# Editing a nanobody against ribosomal protein L18e

The target was 50S ribosomal protein L18e from a Candidatus Bathyarchaeota archaeon.

Target sequence: MSRSPELRSRAARKVLLAVEESAKHSRFWKSVEEILSKSRSRRAEVNIGKIARLTKPGDKIVVPGKVLGGGSIKHAVTVAALSFSSTALNKLRAAGCNVMQIDEFAKVEPKGSGVKIIV

Starting nanobody (the binder, numbered sequentially rather than by an antibody scheme): QVQLVESGGGLVQAGGSLRLSCTASGRTLDNYQLAWFRQAPGKEREFLATVTTYVGDPYYMDSVKGRFTISRDKGKNTVYLQMDSLKPEDTAVYYCTAQDPRNPNNNYWGQGTQVTVSS

The two are predicted to dock like this:
């Protein structure tokens, strides 16, 4: 098995399969599934500044795409995404945020109650 | 509630290795996302690596990927950071953290342990 760029494609497929399973029993996860089923070029790209403006301390969010490092955040949230830029990851964790892959988060919140989708 | 104590820091020559430990008391780390940060003098605190309670690979910043390995021992309520191929720019105070992704406001930090890498 190759350890090349295909690994990222396989990881995205793993996430989609996990979300499809959760979507059977959750309207929230069905919404996430629909967004993730779009072509890669149309997946969300969300800067930290937008996350900061749309969240309060303690919020849990899903970005169905990539989180980018533009802007700043000063409060703790849980952020699940397909991927994070290195700058985004550092800023989020410095603010006390949890960062997770979407498939990991689906196990944490299988119903998605109180979780926001940010695009 | 949760108290984190880091150990294993010290002075090491460039190219050398250290293993940091972080042990929790007060309660188990079963549901916590565990991470390592560092802070060099005059710089912002930098996230390095994280491991979650759930299935998933550890997540590393590019600056330490391939050189540092995070792991946990649930039986000993301990998280480790194995640091190999150390460089002078790795000199910093190293902190472990524990955070519950379902309750992002509950962040716990250790007191830190000094790592000094001489050239």
């Amino acid at each position: 098995m190759s350890r090349s760029p295909e690994l990222r494609s396989r990881a995205a497929r793993k996430v989609l399969l996990a979300v499809e399973e959760s979507a059977k029993h959750s309207r929230f996860w069905k919404s996430v599934e629909e967004i993730l089923s779009k072509s890669r070029s149309r997946r969300a790209e969300v800067n930290i500044g937008k996350i900061a403006r749309l969240t309060k301390p303690g919020d849990k969010i899903v970005v169905p795409g990539k989180v980018l490092g533009g802007g700043s955040i000063k409060h703790a949230v849980t952020v699940a995404a397909l991927s994070f830029s290195s700058t985004a990851l550092n800023k989020l964790r410095a603010a006390g945020c949890n960062v997770m892959q979407i498939d990991e988060f689906a196990k944490v919140e299988p119903k998605g109650s109180g979780v926001k989708i940010i695009v | 509630q949760v108290q984190l104590v880091e150990s294993g820091g010290g002075l090491v020559q460039a190219g050398g290795s250290l293993r940091l430990s972080c042990t929790a008391s007060g309660r188990t780390l079963d549901n916590y996302q565990l991470a390592w940060f560092r802070q060099a003098p005059g710089k912002e605190r930098e996230f390095l690596a994280t491991v979650t309670t759930y299935v998933g690979d550890p997540y590393y910043m590019d600056s330490v990927k391939g050189r540092f390995t995070i792991s946990r021992d649930k039986g000993k309520n301990t998280v480790y950071l194995q640091m190999d191929s150390l460089k002078p720019e790795d000199t910093a105070v190293y902190y472990c953290t524990a955070q519950d992704p379902r309750n992002p406001n509950n962040n716990y930090w250790g007191q830190g342990t000094q790592v000094t890498v001489s050239s």

All structures and binding outcomes described here were predicted computationally, not measured.

(1) The first variant carried P104→L in the binder's CDR3, and the predicted effect was strongly negative. In the parent, here the starting design, P104 rested against target G58, A76, V77 and T78. With leucine, no reliable complex emerged. Proline's compact ring restrains the backbone, and may have both shaped the loop and fitted this surface.

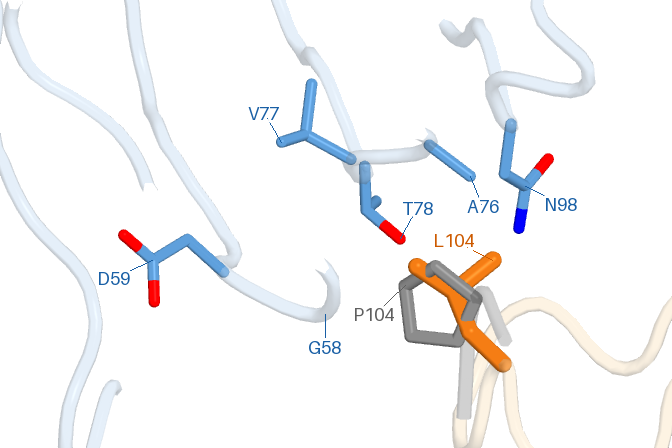
The binder edit P104→L beside target G58, A76, V77 and T78, with the old side chain gray, the new one orange and target residues blue. Only one of the repeated predictions is pictured each time, with dashes for its possible hydrogen bonds; some don't hold up in repeat predictions, and the text doesn't count them.

(2) A35→F in CDR1, D57→Y in CDR2 and Q99→N in CDR3 together lowered computed binding. Binder A35 had grazed target R93, D57 had no consistent partner, and Q99 had hydrogen-bonded to target R93, N98 and the G96 backbone. The variant's placement was uncertain, and no single edit could be blamed.

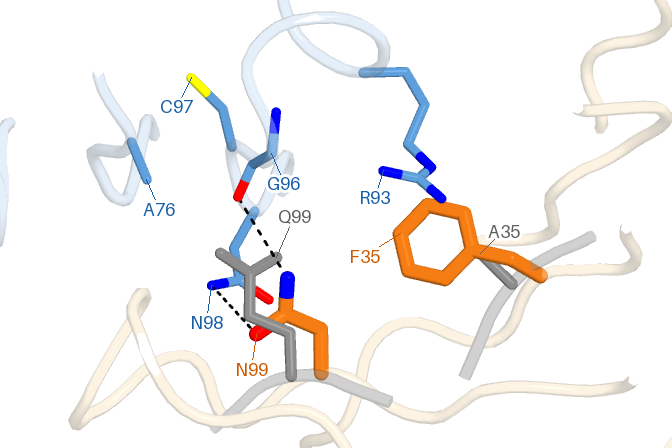
Q99→N and A35→F near target R93, G96 and N98.

(3) Q99→E alone was computed to be highly unfavorable, leaving no dependable binding geometry. Glutamate has glutamine's shape but cannot donate hydrogen bonds. It may have been a poor neighbor for the backbone carbonyls of target G96 and N98, despite the positive R93 nearby.

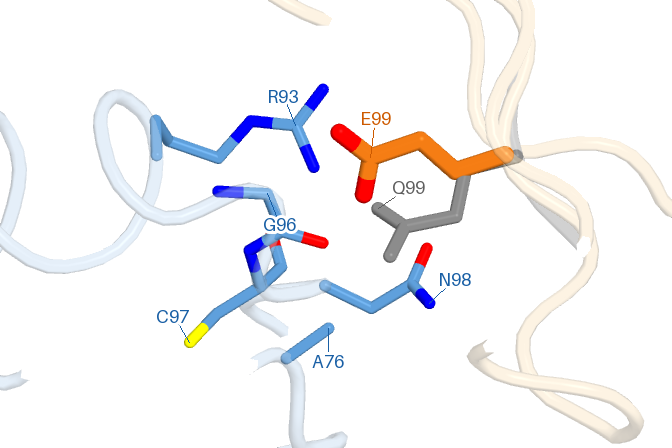
Q99→E, overlaid on the parent's pose, near target R93, G96 and N98.

(4) With A35→Y in CDR1 and T97→E and P101→T in CDR3, computed binding fell sharply. Binder A35 and T97 had lain at the edge of target R93, while P101 had packed against target N98 and M100 and made a backbone hydrogen bond to T78. The new complex was too uncertain to distinguish crowding near the arginine from a loss of nonpolar packing.

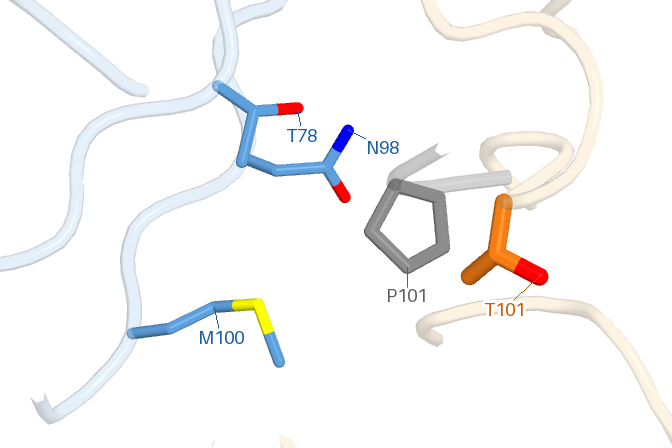
P101→T, overlaid on the parent's pose, near target T78, N98 and M100.

(5) Three CDR2 edits, T50→P, T52→I and Y59→R, had a large negative predicted effect. Binder T50 had brushed target R93, T52 had touched E104, and Y59 had lain against the hydrophobic F84 and L89. No clear arrangement replaced these contacts. A charge on that nonpolar patch or a backbone distorted by proline could each have contributed.

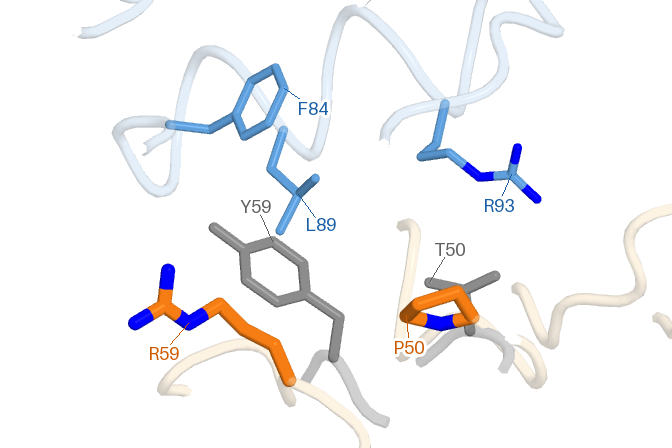
Y59→R and T50→P, overlaid on the parent's pose, near target F84, L89 and R93.

(6) R102→A in CDR3 sent computed binding steeply down. The arginine had packed against target V108 and hydrogen-bonded to its backbone, whereas the variant could not be placed reliably. Alanine offers neither the reach nor the side-chain hydrogen-bond donors that this contact probably required.

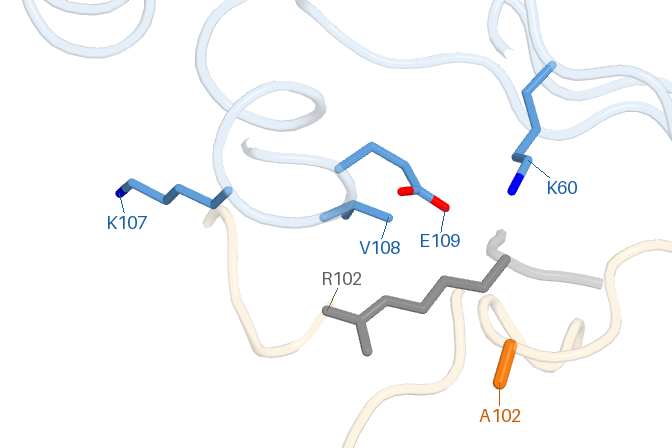
R102→A, overlaid on the parent's pose, near target K60, V108 and E109.

(7) T50→I in CDR2, combined with R102→Q and P104→Y in CDR3, was computed to be very unfavorable, and the complex was poorly defined. Binder T50 had only skirted target R93, but the other edits replaced the arginine on target V108 and the proline beside target A76 to T78. Both positions had already proved sensitive, although their shares here could not be separated.

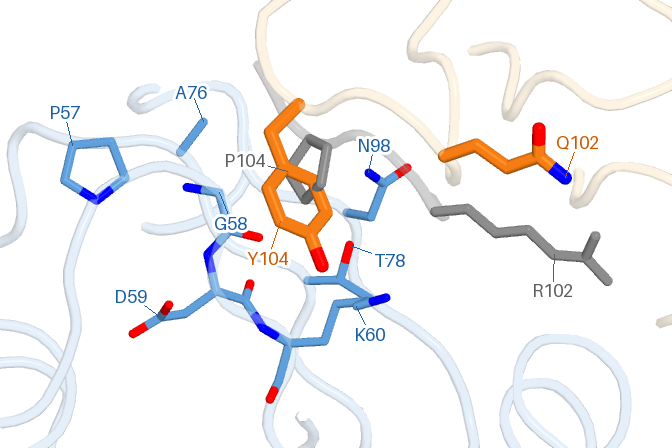
P104→Y and R102→Q, overlaid on the parent's pose, near target G58, K60, A76 and T78.

(8) For Q99→L in CDR3, the predicted effect was positive. Leucine gave up glutamine's hydrogen bonds and only skimmed target G96, C97 and N98. Binder Y59 gained packing on target R93, and the binder's R102 backbone bonded to target K60. Meanwhile, binder Q33 lost its bonds to target R93 and V99, and binder F47 left target L89. These exchanges did not clearly explain the gain, but glutamine's polar network appeared dispensable. This variant became the parent.

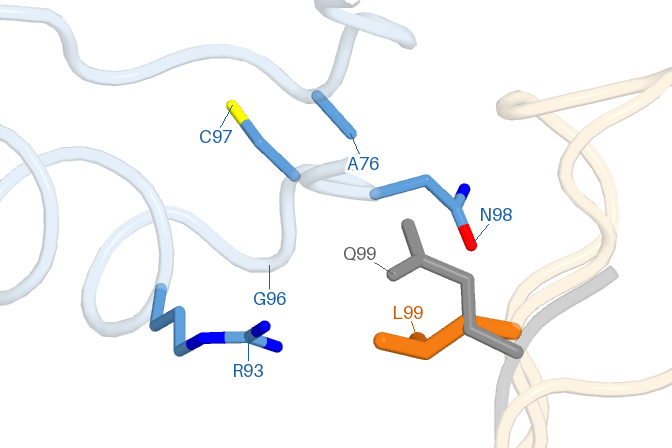
Q99→L near target R93, G96, C97 and N98.

(9) Computed binding went down with Q33→E in CDR1. Glutamine had packed on target N98, whereas glutamate formed a salt bridge with target R93. Binder T50 gained contact with that arginine, but Y59 lost it, and binder R102 lost its bond to the target's V108 backbone. The new ion pair apparently did not repay the rearrangement and the cost of desolvating a charge.

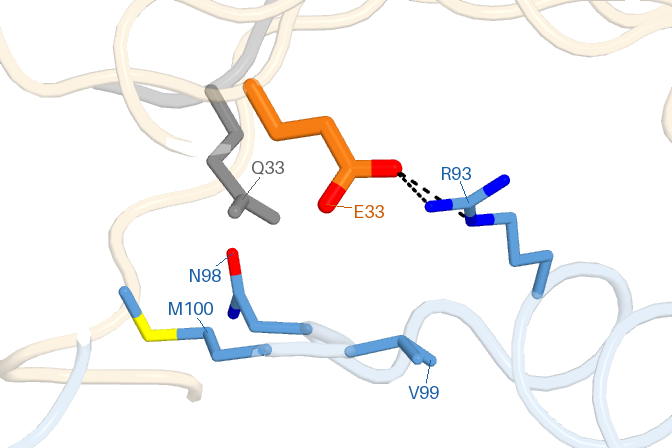
Q33→E near target R93, N98 and V99.

(10) Q33→W, at the same position, was computed to be strongly unfavorable, with no trustworthy complex. The indole ring may have been too large for the space glutamine occupied against the target strand at N98.

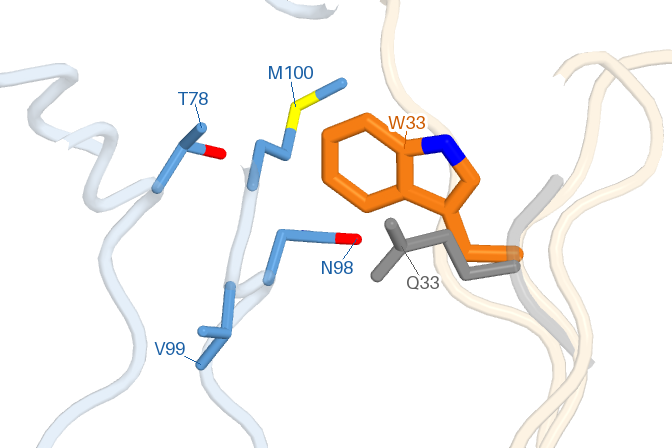
Q33→W, overlaid on the parent's pose, near target N98, V99 and M100.

(11) The predicted effect of Y59→K in CDR2 was markedly negative. The parent's tyrosine lay against target R93, and the lysine variant had no settled orientation. An aromatic face can pack along an arginine, whereas another positive side chain would be expected to repel it.

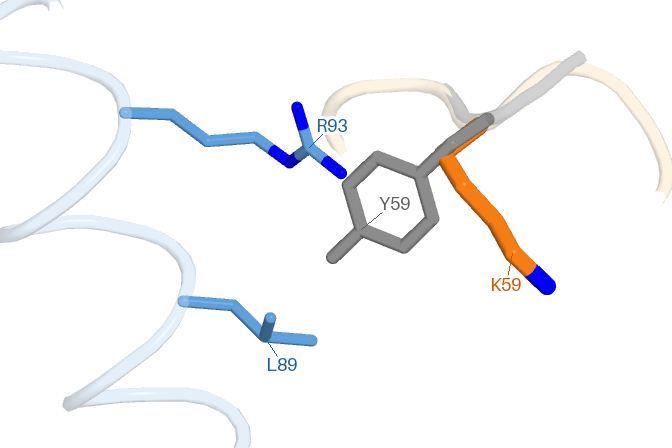
Y59→K, overlaid on the parent's pose, near target L89 and R93.

(12) L99→Y in CDR3 produced a large drop in computed binding. Leucine had only lightly touched target G96, C97 and N98, and tyrosine's contacts could not be established. The sparse contact evidently did not imply room for a rigid aromatic ring.

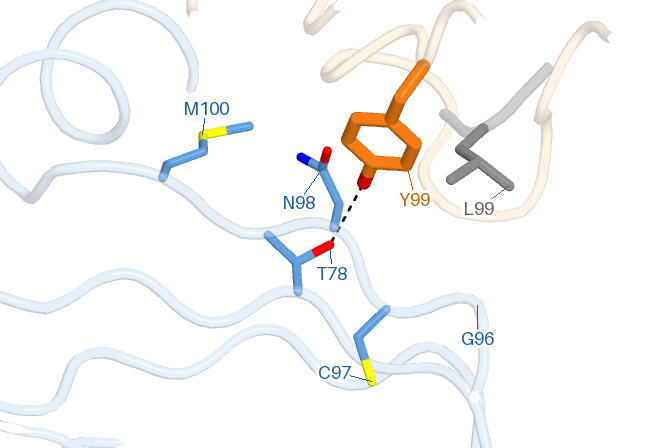
L99→Y near target G96, C97 and N98.

(13) Q33→E in CDR1, V55→I in CDR2 and P101→I in CDR3 were jointly computed to be highly unfavorable. Binder Q33 and P101 had both packed on target N98, with the P101 backbone bonded to target T78, and binder V55 had touched target E104. The variant yielded no credible complex. Q33→E had been unfavorable alone, but the roles of the other two edits remained open.

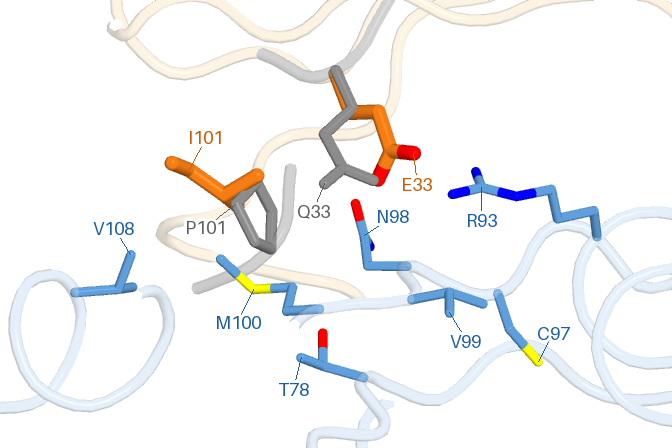
P101→I and Q33→E, overlaid on the parent's pose, near target T78, R93, N98 and M100.

(14) With L99→G, N105→M and N107→Q, all in CDR3, computed binding went up. G99 retained only slight contact with target N98. M105 traded asparagine's bond to the target's G58 backbone for packing on P57 and G58, a loop surface plausibly suited to a flexible nonpolar side chain. Q107 lost the bond to the target's G96 backbone and lay loosely by R93 and G96.

Elsewhere, binder Q33 recovered its bonds to target R93 and the V99 backbone, and binder T52 bonded to target E104. Binder Y59 and P101 lost their packing on target R93 and N98, respectively. No edit could be credited individually, and all three were carried into the new parent.

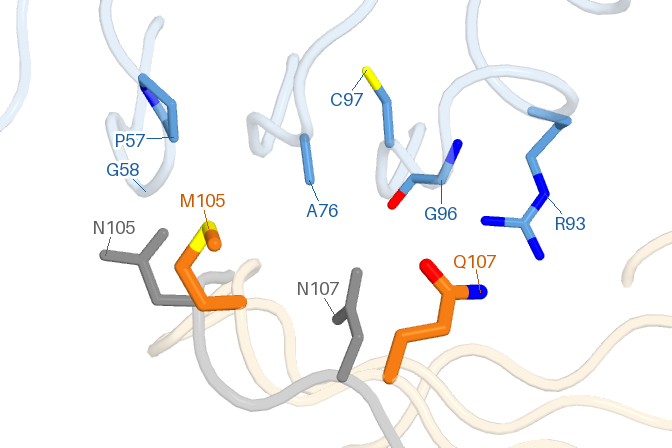
N105→M and N107→Q near target P57, G58, R93 and G96.

(15) T97→D, at the base of CDR3, had a strongly negative predicted effect. In this parent, threonine hydrogen-bonded to target R93. Aspartate might have paired with the arginine, yet no convincing complex formed, perhaps because a charge was hard to accommodate so close to the nanobody's framework.

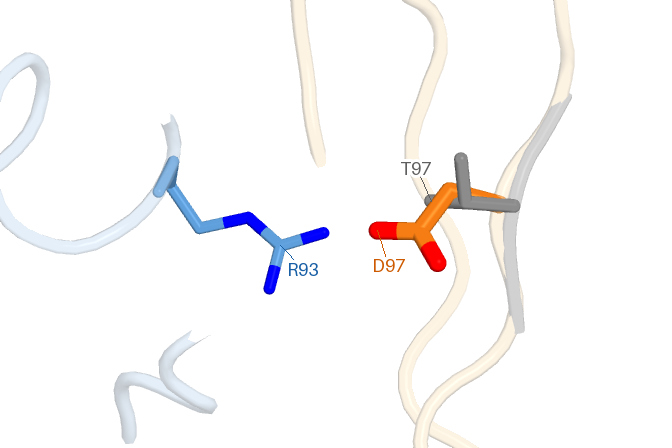
T97→D, overlaid on the parent's pose, near target R93.

(16) Computed binding also dropped far with Q107→E in CDR3. Glutamine had sat loosely beside target R93 and G96, and the variant's position was unresolved. Such light contacts explained little, although a carboxylate could have been repelled by the target's G96 carbonyl.

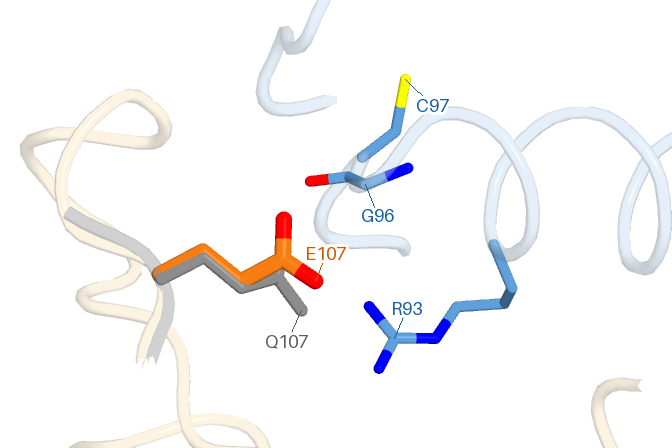
Q107→E, overlaid on the parent's pose, near target R93, G96 and C97.

(17) P104→T in CDR3 was computed to be very unfavorable. Threonine kept proline's packing on target G58, A76 and V77 and made a hydrogen bond to T78, but no longer touched K60. Binder Q33 also lost its bond to target R93. As with leucine, the result suggested that proline's shape and rigidity mattered, and an added hydrogen bond did not compensate.

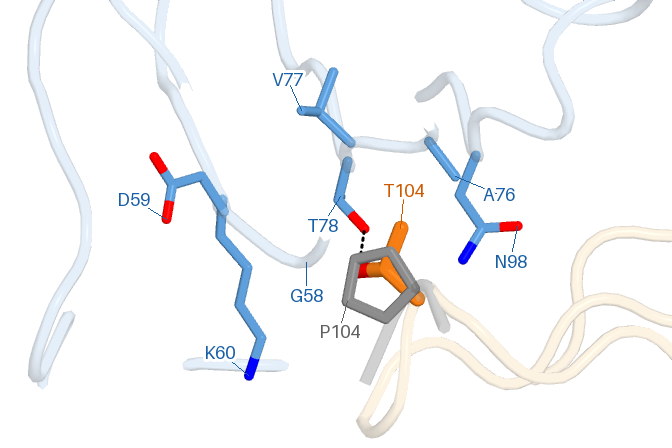
P104→T near target G58, K60, A76, V77 and T78.

(18) For P101→I alone in CDR3, the predicted effect was large and positive. Isoleucine preserved the backbone bond to target T78 and the packing on M100 and V108, and also reached F105. Binder N31 gained contact with target V108, and binder Y59 with target F84 and V99. The bond from binder Q33 to target R93 was lost, as was the contact of binder P104 with target K60.

The branched side chain probably filled the hydrophobic patch between the target's strand and helix more completely. The same edit had appeared in variant 13, so that outcome likely reflected its companion edits or the different parent. I101 was carried forward.

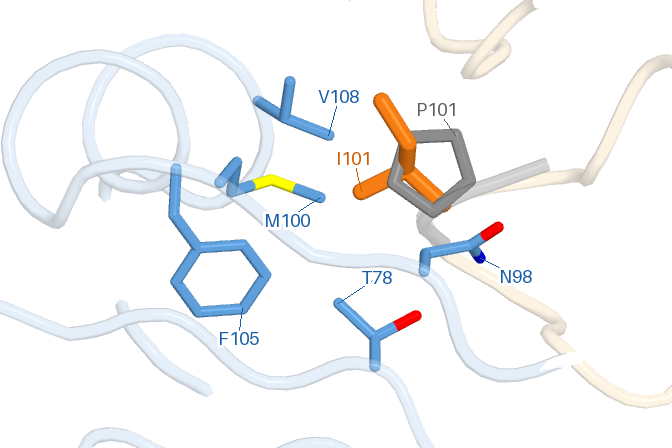
P101→I near target T78, M100, F105 and V108.

(19) N106→D in CDR3 greatly reduced computed binding. The asparagine had no persistent target contact, and the variant could not be positioned with confidence. The contacts therefore offered no explanation, though a change in loop conformation or charge was possible.

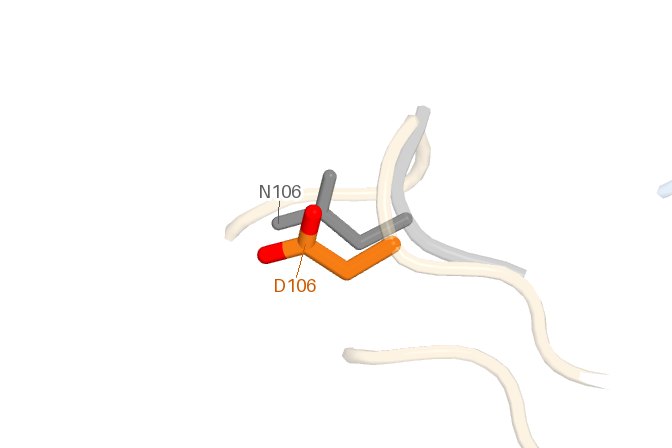
N106→D, overlaid on the parent's pose, with no target residue close enough to be drawn.

The best design overall was variant 18, which carried Q99→G, P101→I, N105→M and N107→Q relative to the start. Its computed binding was far higher, and its interface was predicted with confidence.

Final nanobody: QVQLVESGGGLVQAGGSLRLSCTASGRTLDNYQLAWFRQAPGKEREFLATVTTYVGDPYYMDSVKGRFTISRDKGKNTVYLQMDSLKPEDTAVYYCTAGDIRNPMNQYWGQGTQVTVSS

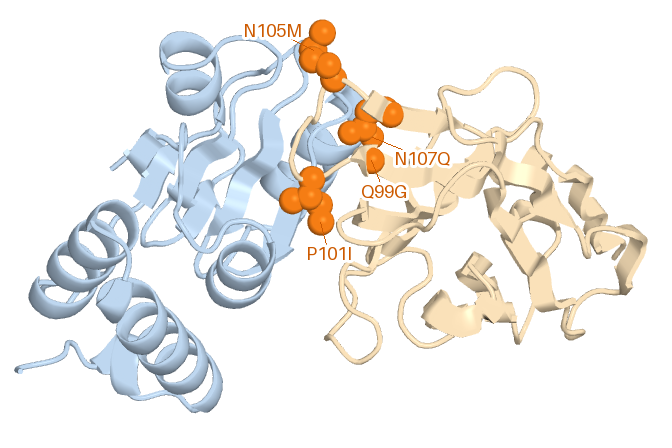
The whole final complex, with the target pale blue, the binder pale orange and the side chains that differ from the start as orange spheres.

Against this target, the predictions favored a CDR3 that combined nonpolar packing with backbone hydrogen bonds. The clearest gain came from a branched hydrophobic residue at binder position 101, against target M100, F105 and V108. They also favored proline at 104, against target G58 and A76 to T78, and arginine at 102, which finally packed on target V108 and formed a salt bridge with E109. The binder backbone at 100, 101 and 102 bonded to target N98, T78 and K60, respectively.

Binder position 99 did better in the predictions with leucine than with glutamine, glutamate or tyrosine. Glycine there was supported only as a set with M105, on target P57 and G58, and Q107, finally bonded to target G96 and N98. Outside CDR3, the predictions favored neutral Q33 against target N98 and V99, and aromatic Y59 against target F84, L89 and V99. The binder's framework residues F37, F47 and M61 covered the target helix at L89, N90 and R93, but were never varied.

The predictions argued against aromatic bulk at binder positions 33 and 99, lysine at 59, and loss of R102 or P104. Most consistently, they disfavored new acidic residues near target R93. Single acidic edits at binder positions 33, 97, 99 and 107 all lowered computed binding, even when a salt bridge formed.